Side-chain replacements in a minibinder against a MarR-type HTH protein

The target is an HTH marR-type domain-containing protein from Burkholderiales.

Target sequence: MPPARPPRLIFLLNTAQRRLQQLVAAEQLRLAHDNADAPSPAQGGLLFVLQDSDGRTMGEIAQALDLAPSAATGLVQRTEALGWVQRATCPEDARTQRVWLLPAGRDQLPLLRSAIQRINRRLTTGFSPDELATVARWLQRVQQTAQEPDAP

Starting binder: SSPEERLRRRLRKAEELALEFERARNAGDKERMREVFRELNNLYEEMSAEADDSSESKEAKAILFFIILDFYFYMFGGDDDDD

All structures and binding effects here were computed, not measured, and could be mistaken.

The first variant was F73M, in the binder's third helix, where F73 lay against the target's F48, L112, R113 and I116. The predicted outcome for binding was an improvement, so it became the running best. Methionine kept these neighbors except L112. A flexible hydrophobic chain may have fitted between them more easily than a rigid ring.

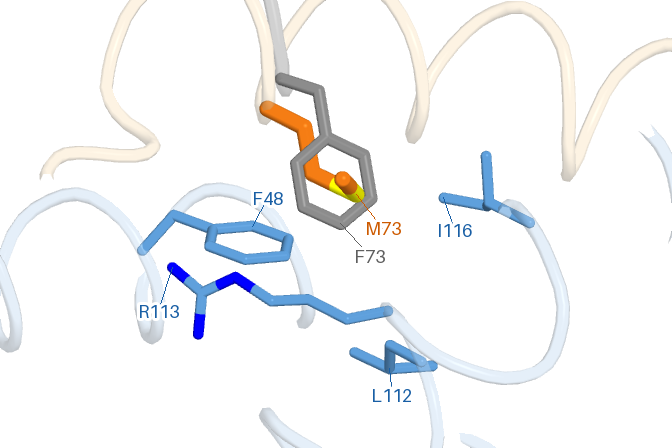
F73M beside the target's F48, L112, R113 and I116, with the old side chain gray, the new one orange and target residues blue. Each close-up shows one of several predicted models, with close polar atoms joined by dashes; the discussion ignores those that don't recur across predictions.

R8A shortened an arginine in the binder's first helix that had no lasting contact with the target. Edited this way, the binder was expected to bind about as strongly, and R8 stayed. Alanine made no steady contact either, which probably explains the indifference.

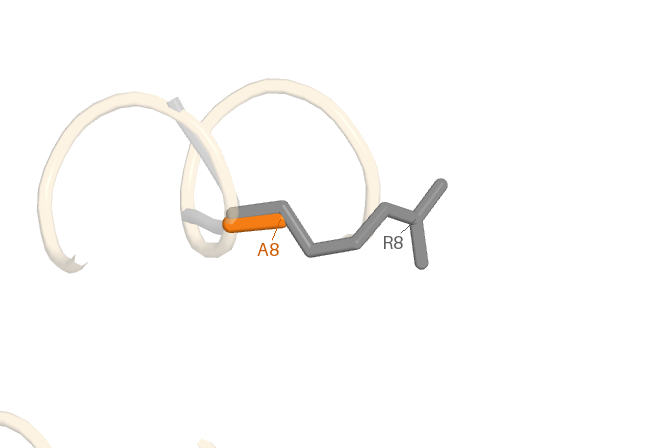
R8A, with no target residue near enough to draw.

F65V replaced a third-helix ring resting on the target's L31, S40 and P41. With valine in place, modelled binding was far worse than for the running best. No reliable bound arrangement emerged, so there were no new contacts to read. Valine was plausibly too short to span those residues.

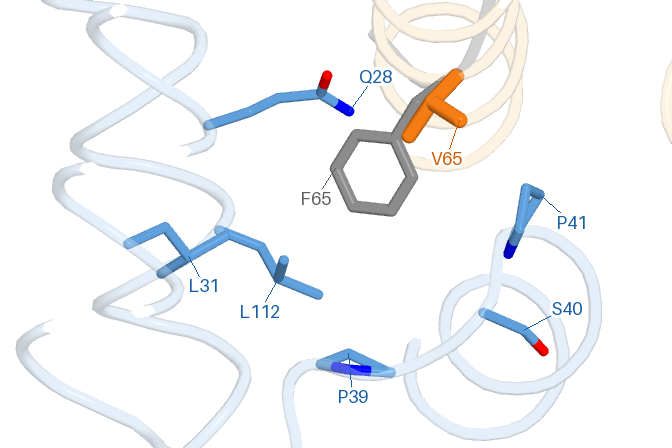
F65V with the target's Q28, L31, P39, S40, P41 and L112.

Y44M changed a second-helix tyrosine that leaned on the target's P41. As a result, predicted affinity was lost, and Y44 was kept. Methionine found no stable partner, and the binder's nearby N41 lost its hydrogen bond to the backbone of target A42. Aromatic rings stack well on proline, so the tyrosine may have steadied this whole patch.

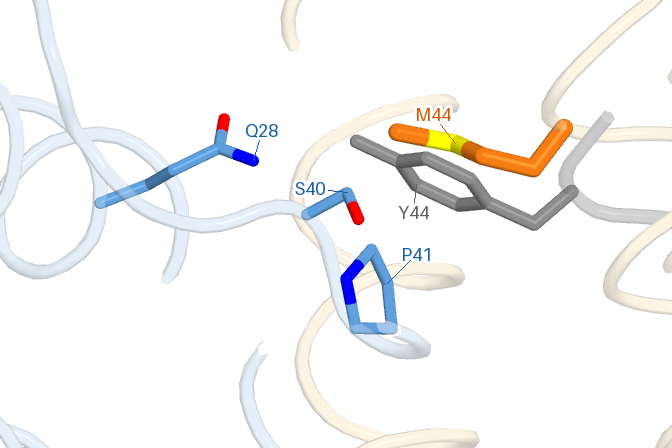
Y44M with the target's Q28, S40 and P41.

Y72K replaced a third-helix tyrosine touching the target's G45 and L65. This variant was predicted to be a far worse binder than the running best, and was dropped. The complex could not be modelled with confidence. A likely reason was the cost of putting a charge against a nonpolar surface.

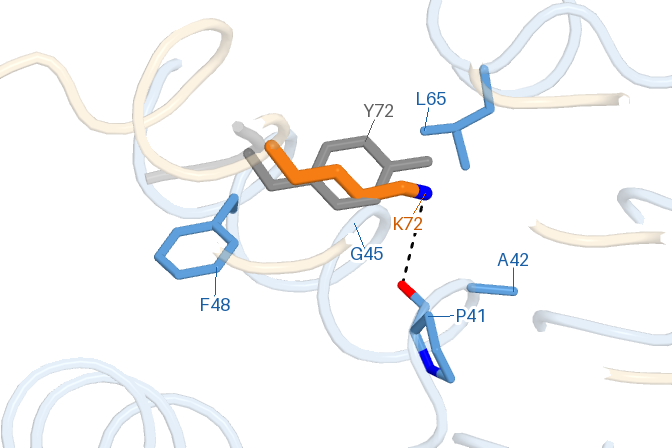
Y72K with the target's P41, A42, G45, F48 and L65.

E59Q+L69I+F76Y changed the third helix in several places. On the target, E59 had touched Q21, L69 had touched P41 and G44, and F76 had touched F48, V49 and A64. The computed outcome was a large improvement, and all three replacements entered the running best. Q59 still met Q21, while I69 kept the leucine's partners and added L112. Y76 stayed on F48 and V49, reached D52 and hydrogen-bonded to the backbone of A64. The binder's F65 also picked up target L112. Closer packing and the new hydrogen bond could both have helped, but no replacement was tested alone, so none can take the credit.

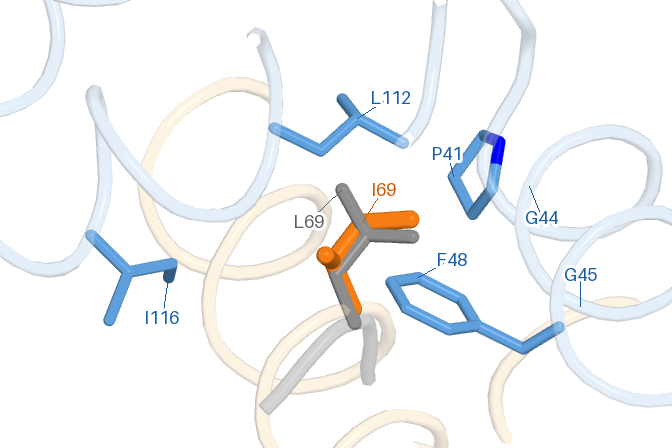
L69I with the target's P41, G44, G45, F48, L112 and I116.

I63V trimmed a third-helix residue lying on the target's L20, Q21 and V24. So edited, the binder was predicted to hold about as strongly, and I63 stayed. Valine gave up L20 but kept Q21 and V24, suggesting that the extra reach mattered little.

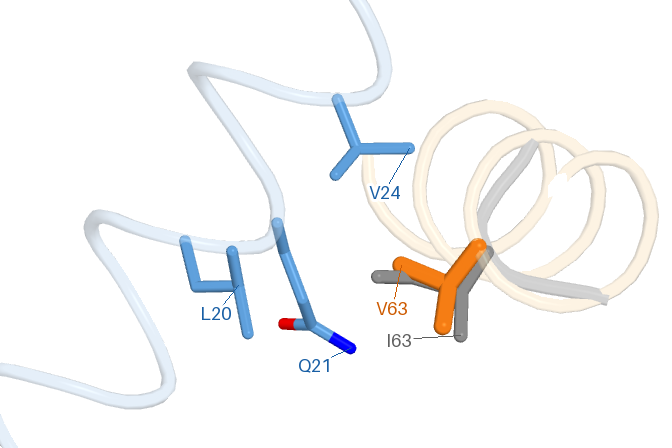
I63V with the target's L20, Q21 and V24.

F66Y added a hydroxyl to a third-helix ring set among the target's V24, E27, Q28, A115, I116 and I119. With it in place, the modelled target was engaged about as well as by the running best, which kept F66. Tyrosine hydrogen-bonded to the backbone of E27 but lost I119, and the binder's A62 came away from target V24 and A25. The gains and losses may have cancelled.

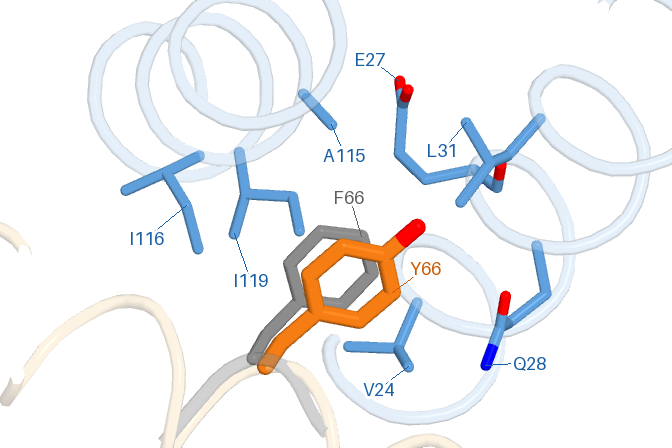
F66Y with the target's V24, E27, Q28, L31, A115, I116 and I119.

R38K altered a second-helix arginine that lay against D66, in a target loop, and formed a salt bridge with it. Predicted affinity fell as a result, and the replacement was discarded. Lysine only grazed D66. Charge alone was apparently insufficient, perhaps because arginine's longer reach and broad guanidinium group paired better with the carboxylate.

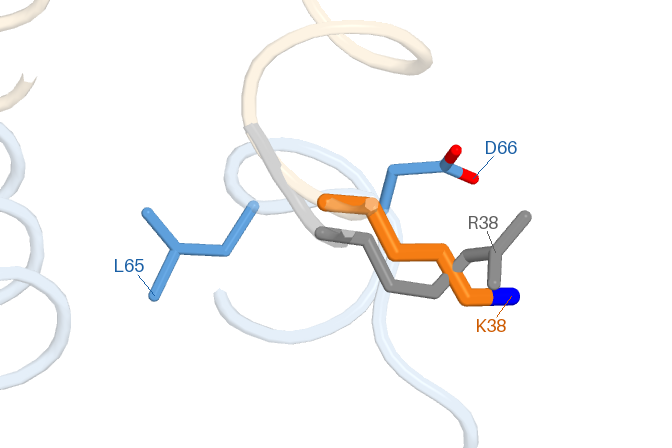
R38K with the target's L65 and D66.

F66N put a small amide in place of the binder ring that bridged the target's V24, E27 and Q28 to A115, I116 and I119. This variant was computed to be a far worse binder than the running best, and F66 remained. Asparagine hydrogen-bonded to Q28 but otherwise touched only V24 and I116, and the binder's A62 and I63 both lost target V24. Since tyrosine had been tolerated, the missing ingredient was probably ring bulk, which a hydrogen bond could not replace.

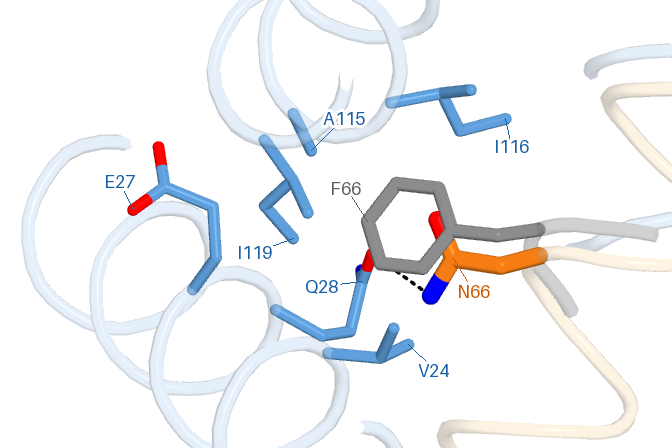
F66N with the target's V24, E27, Q28, A115, I116 and I119.

F65L exchanged the binder's ring, by now touching the target's L31, P41 and L112, for leucine. The predicted outcome for binding was a steep decline, so it was rejected. Leucine held on to P41 alone. As with valine, being hydrophobic did not seem to compensate for the lost reach.

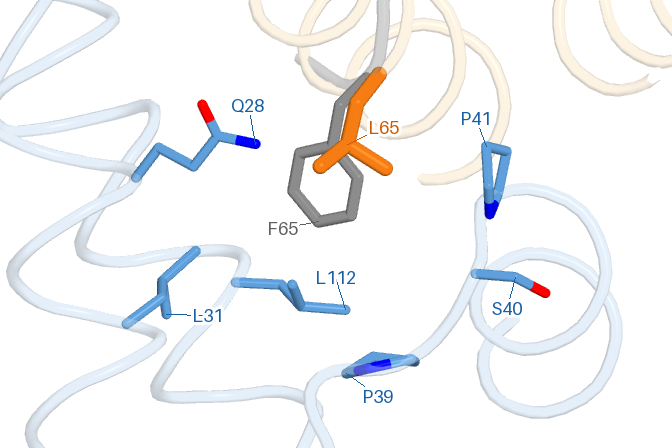
F65L with the target's Q28, L31, P39, S40, P41 and L112.

R38F put an aromatic ring where the binder's arginine paired with target D66. With this replacement, the binder was expected to bind less strongly, and R38 stayed. Phenylalanine lay against D66 and L67 but could form no salt bridge. Taken with the lysine result, this suggested that the site valued a well-placed ion pair over extra packing.

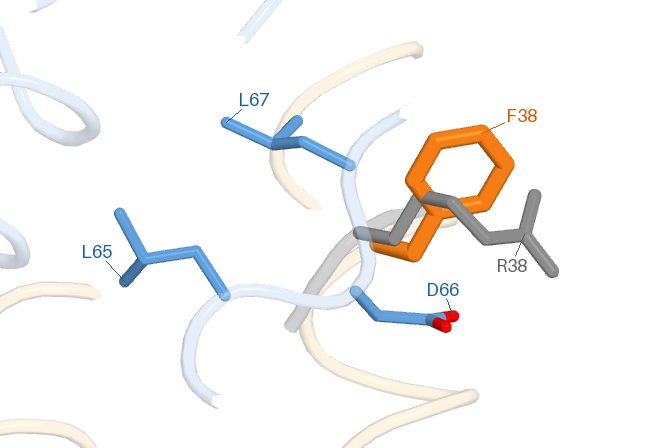
R38F with the target's L65, D66 and L67.

F65I substituted isoleucine for the binder ring spanning target L31, P41 and L112. With it in place, predicted engagement was far worse than for the running best, which kept F65. No trustworthy placement of the binder was found. Valine, leucine and isoleucine had all fared badly, pointing to a need for phenylalanine's size and flat face.

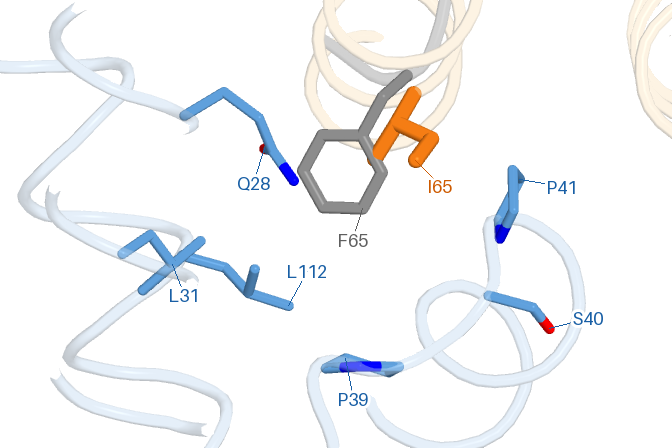
F65I with the target's Q28, L31, P39, S40, P41 and L112.

Y72A removed the binder's ring from beside target G45 and L65. As a result, predicted affinity was gained, and this became the running best. Alanine only brushed G45 and F48, but other binder residues found new partners: R38 reached target L67, F66 reached L31 and Y76 reached L65. Some contacts, including Y76 with D52, disappeared. The tyrosine may have crowded the interface, with alanine letting the helix settle differently. That would also fit the result for lysine, which is long as well as charged.

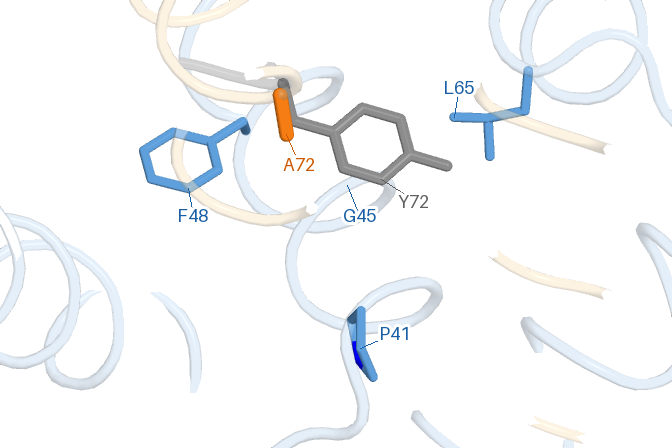
Y72A with the target's P41, G45, F48 and L65.

L19Q changed a first-helix leucine that touched the target's Q143. This variant was predicted to be about as good a binder as the running best, and was not carried forward. Glutamine made only glancing contact with Q143 and Q147, so this position probably contributed little.

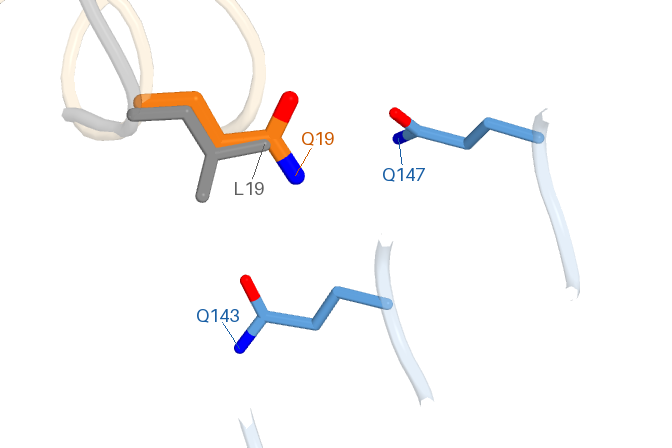
L19Q with the target's Q143 and Q147.

G77A added a methyl group in the loop after the binder's third helix, where glycine had scarcely met target R113. The computed outcome for binding was essentially no change, and G77 stayed. Alanine rested on target F48, while the binder's D81 lost its salt bridge to R113. That bridge had also vanished with L19Q at no apparent cost, so it was probably dispensable.

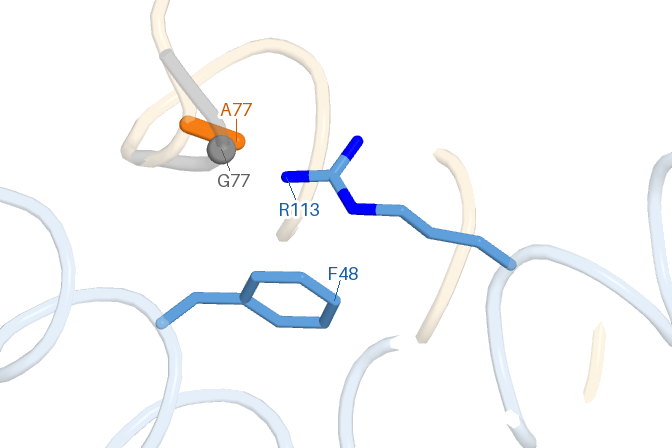
G77A with the target's F48 and R113.

The best design overall carried E59Q+L69I+Y72A+F73M+F76Y. It was predicted to bind far better than the starting binder, with a confidently modelled interface.

Final binder: SSPEERLRRRLRKAEELALEFERARNAGDKERMREVFRELNNLYEEMSAEADDSSESKQAKAILFFIIIDFAMYMYGGDDDDD

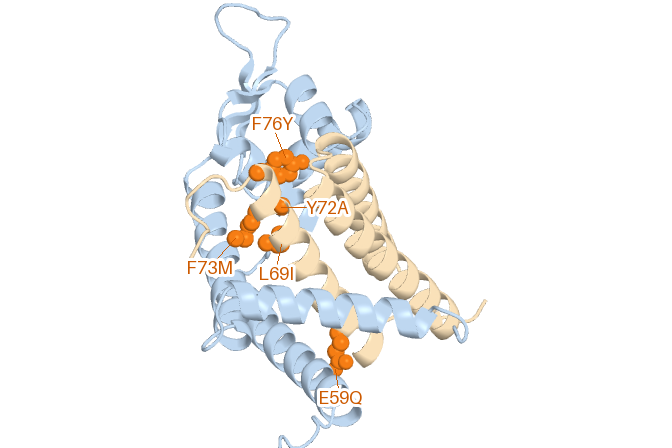
The final complex, with the target pale blue, the binder pale orange and side chains that differ from the start as orange spheres.

For this target, the predictions favor a largely hydrophobic third helix anchored by aromatic rings at binder positions 65 and 66. Position 65 does best with phenylalanine across the target's L31, P41 and L112. Position 66 takes phenylalanine or tyrosine between the target's V24 to L31 stretch and A115, I116 and I119. Further along, less bulk is favored: alanine at 72, near target G45, and methionine at 73, against F48, R113 and I116. Q59, I69 and Y76 are supported only as a set, with Y76 supplying a hydrogen bond to the backbone of target A64.

On the binder's second helix, the predictions favor tyrosine at 44 against target P41 and arginine at 38 paired with target D66. Binder positions 8, 19, 63 and 77 tolerated the replacements tried without a predicted gain. The choices to avoid are branched aliphatic residues at 65, a small polar residue at 66, lysine at 72, methionine at 44, and anything at 38 that gives up the salt bridge.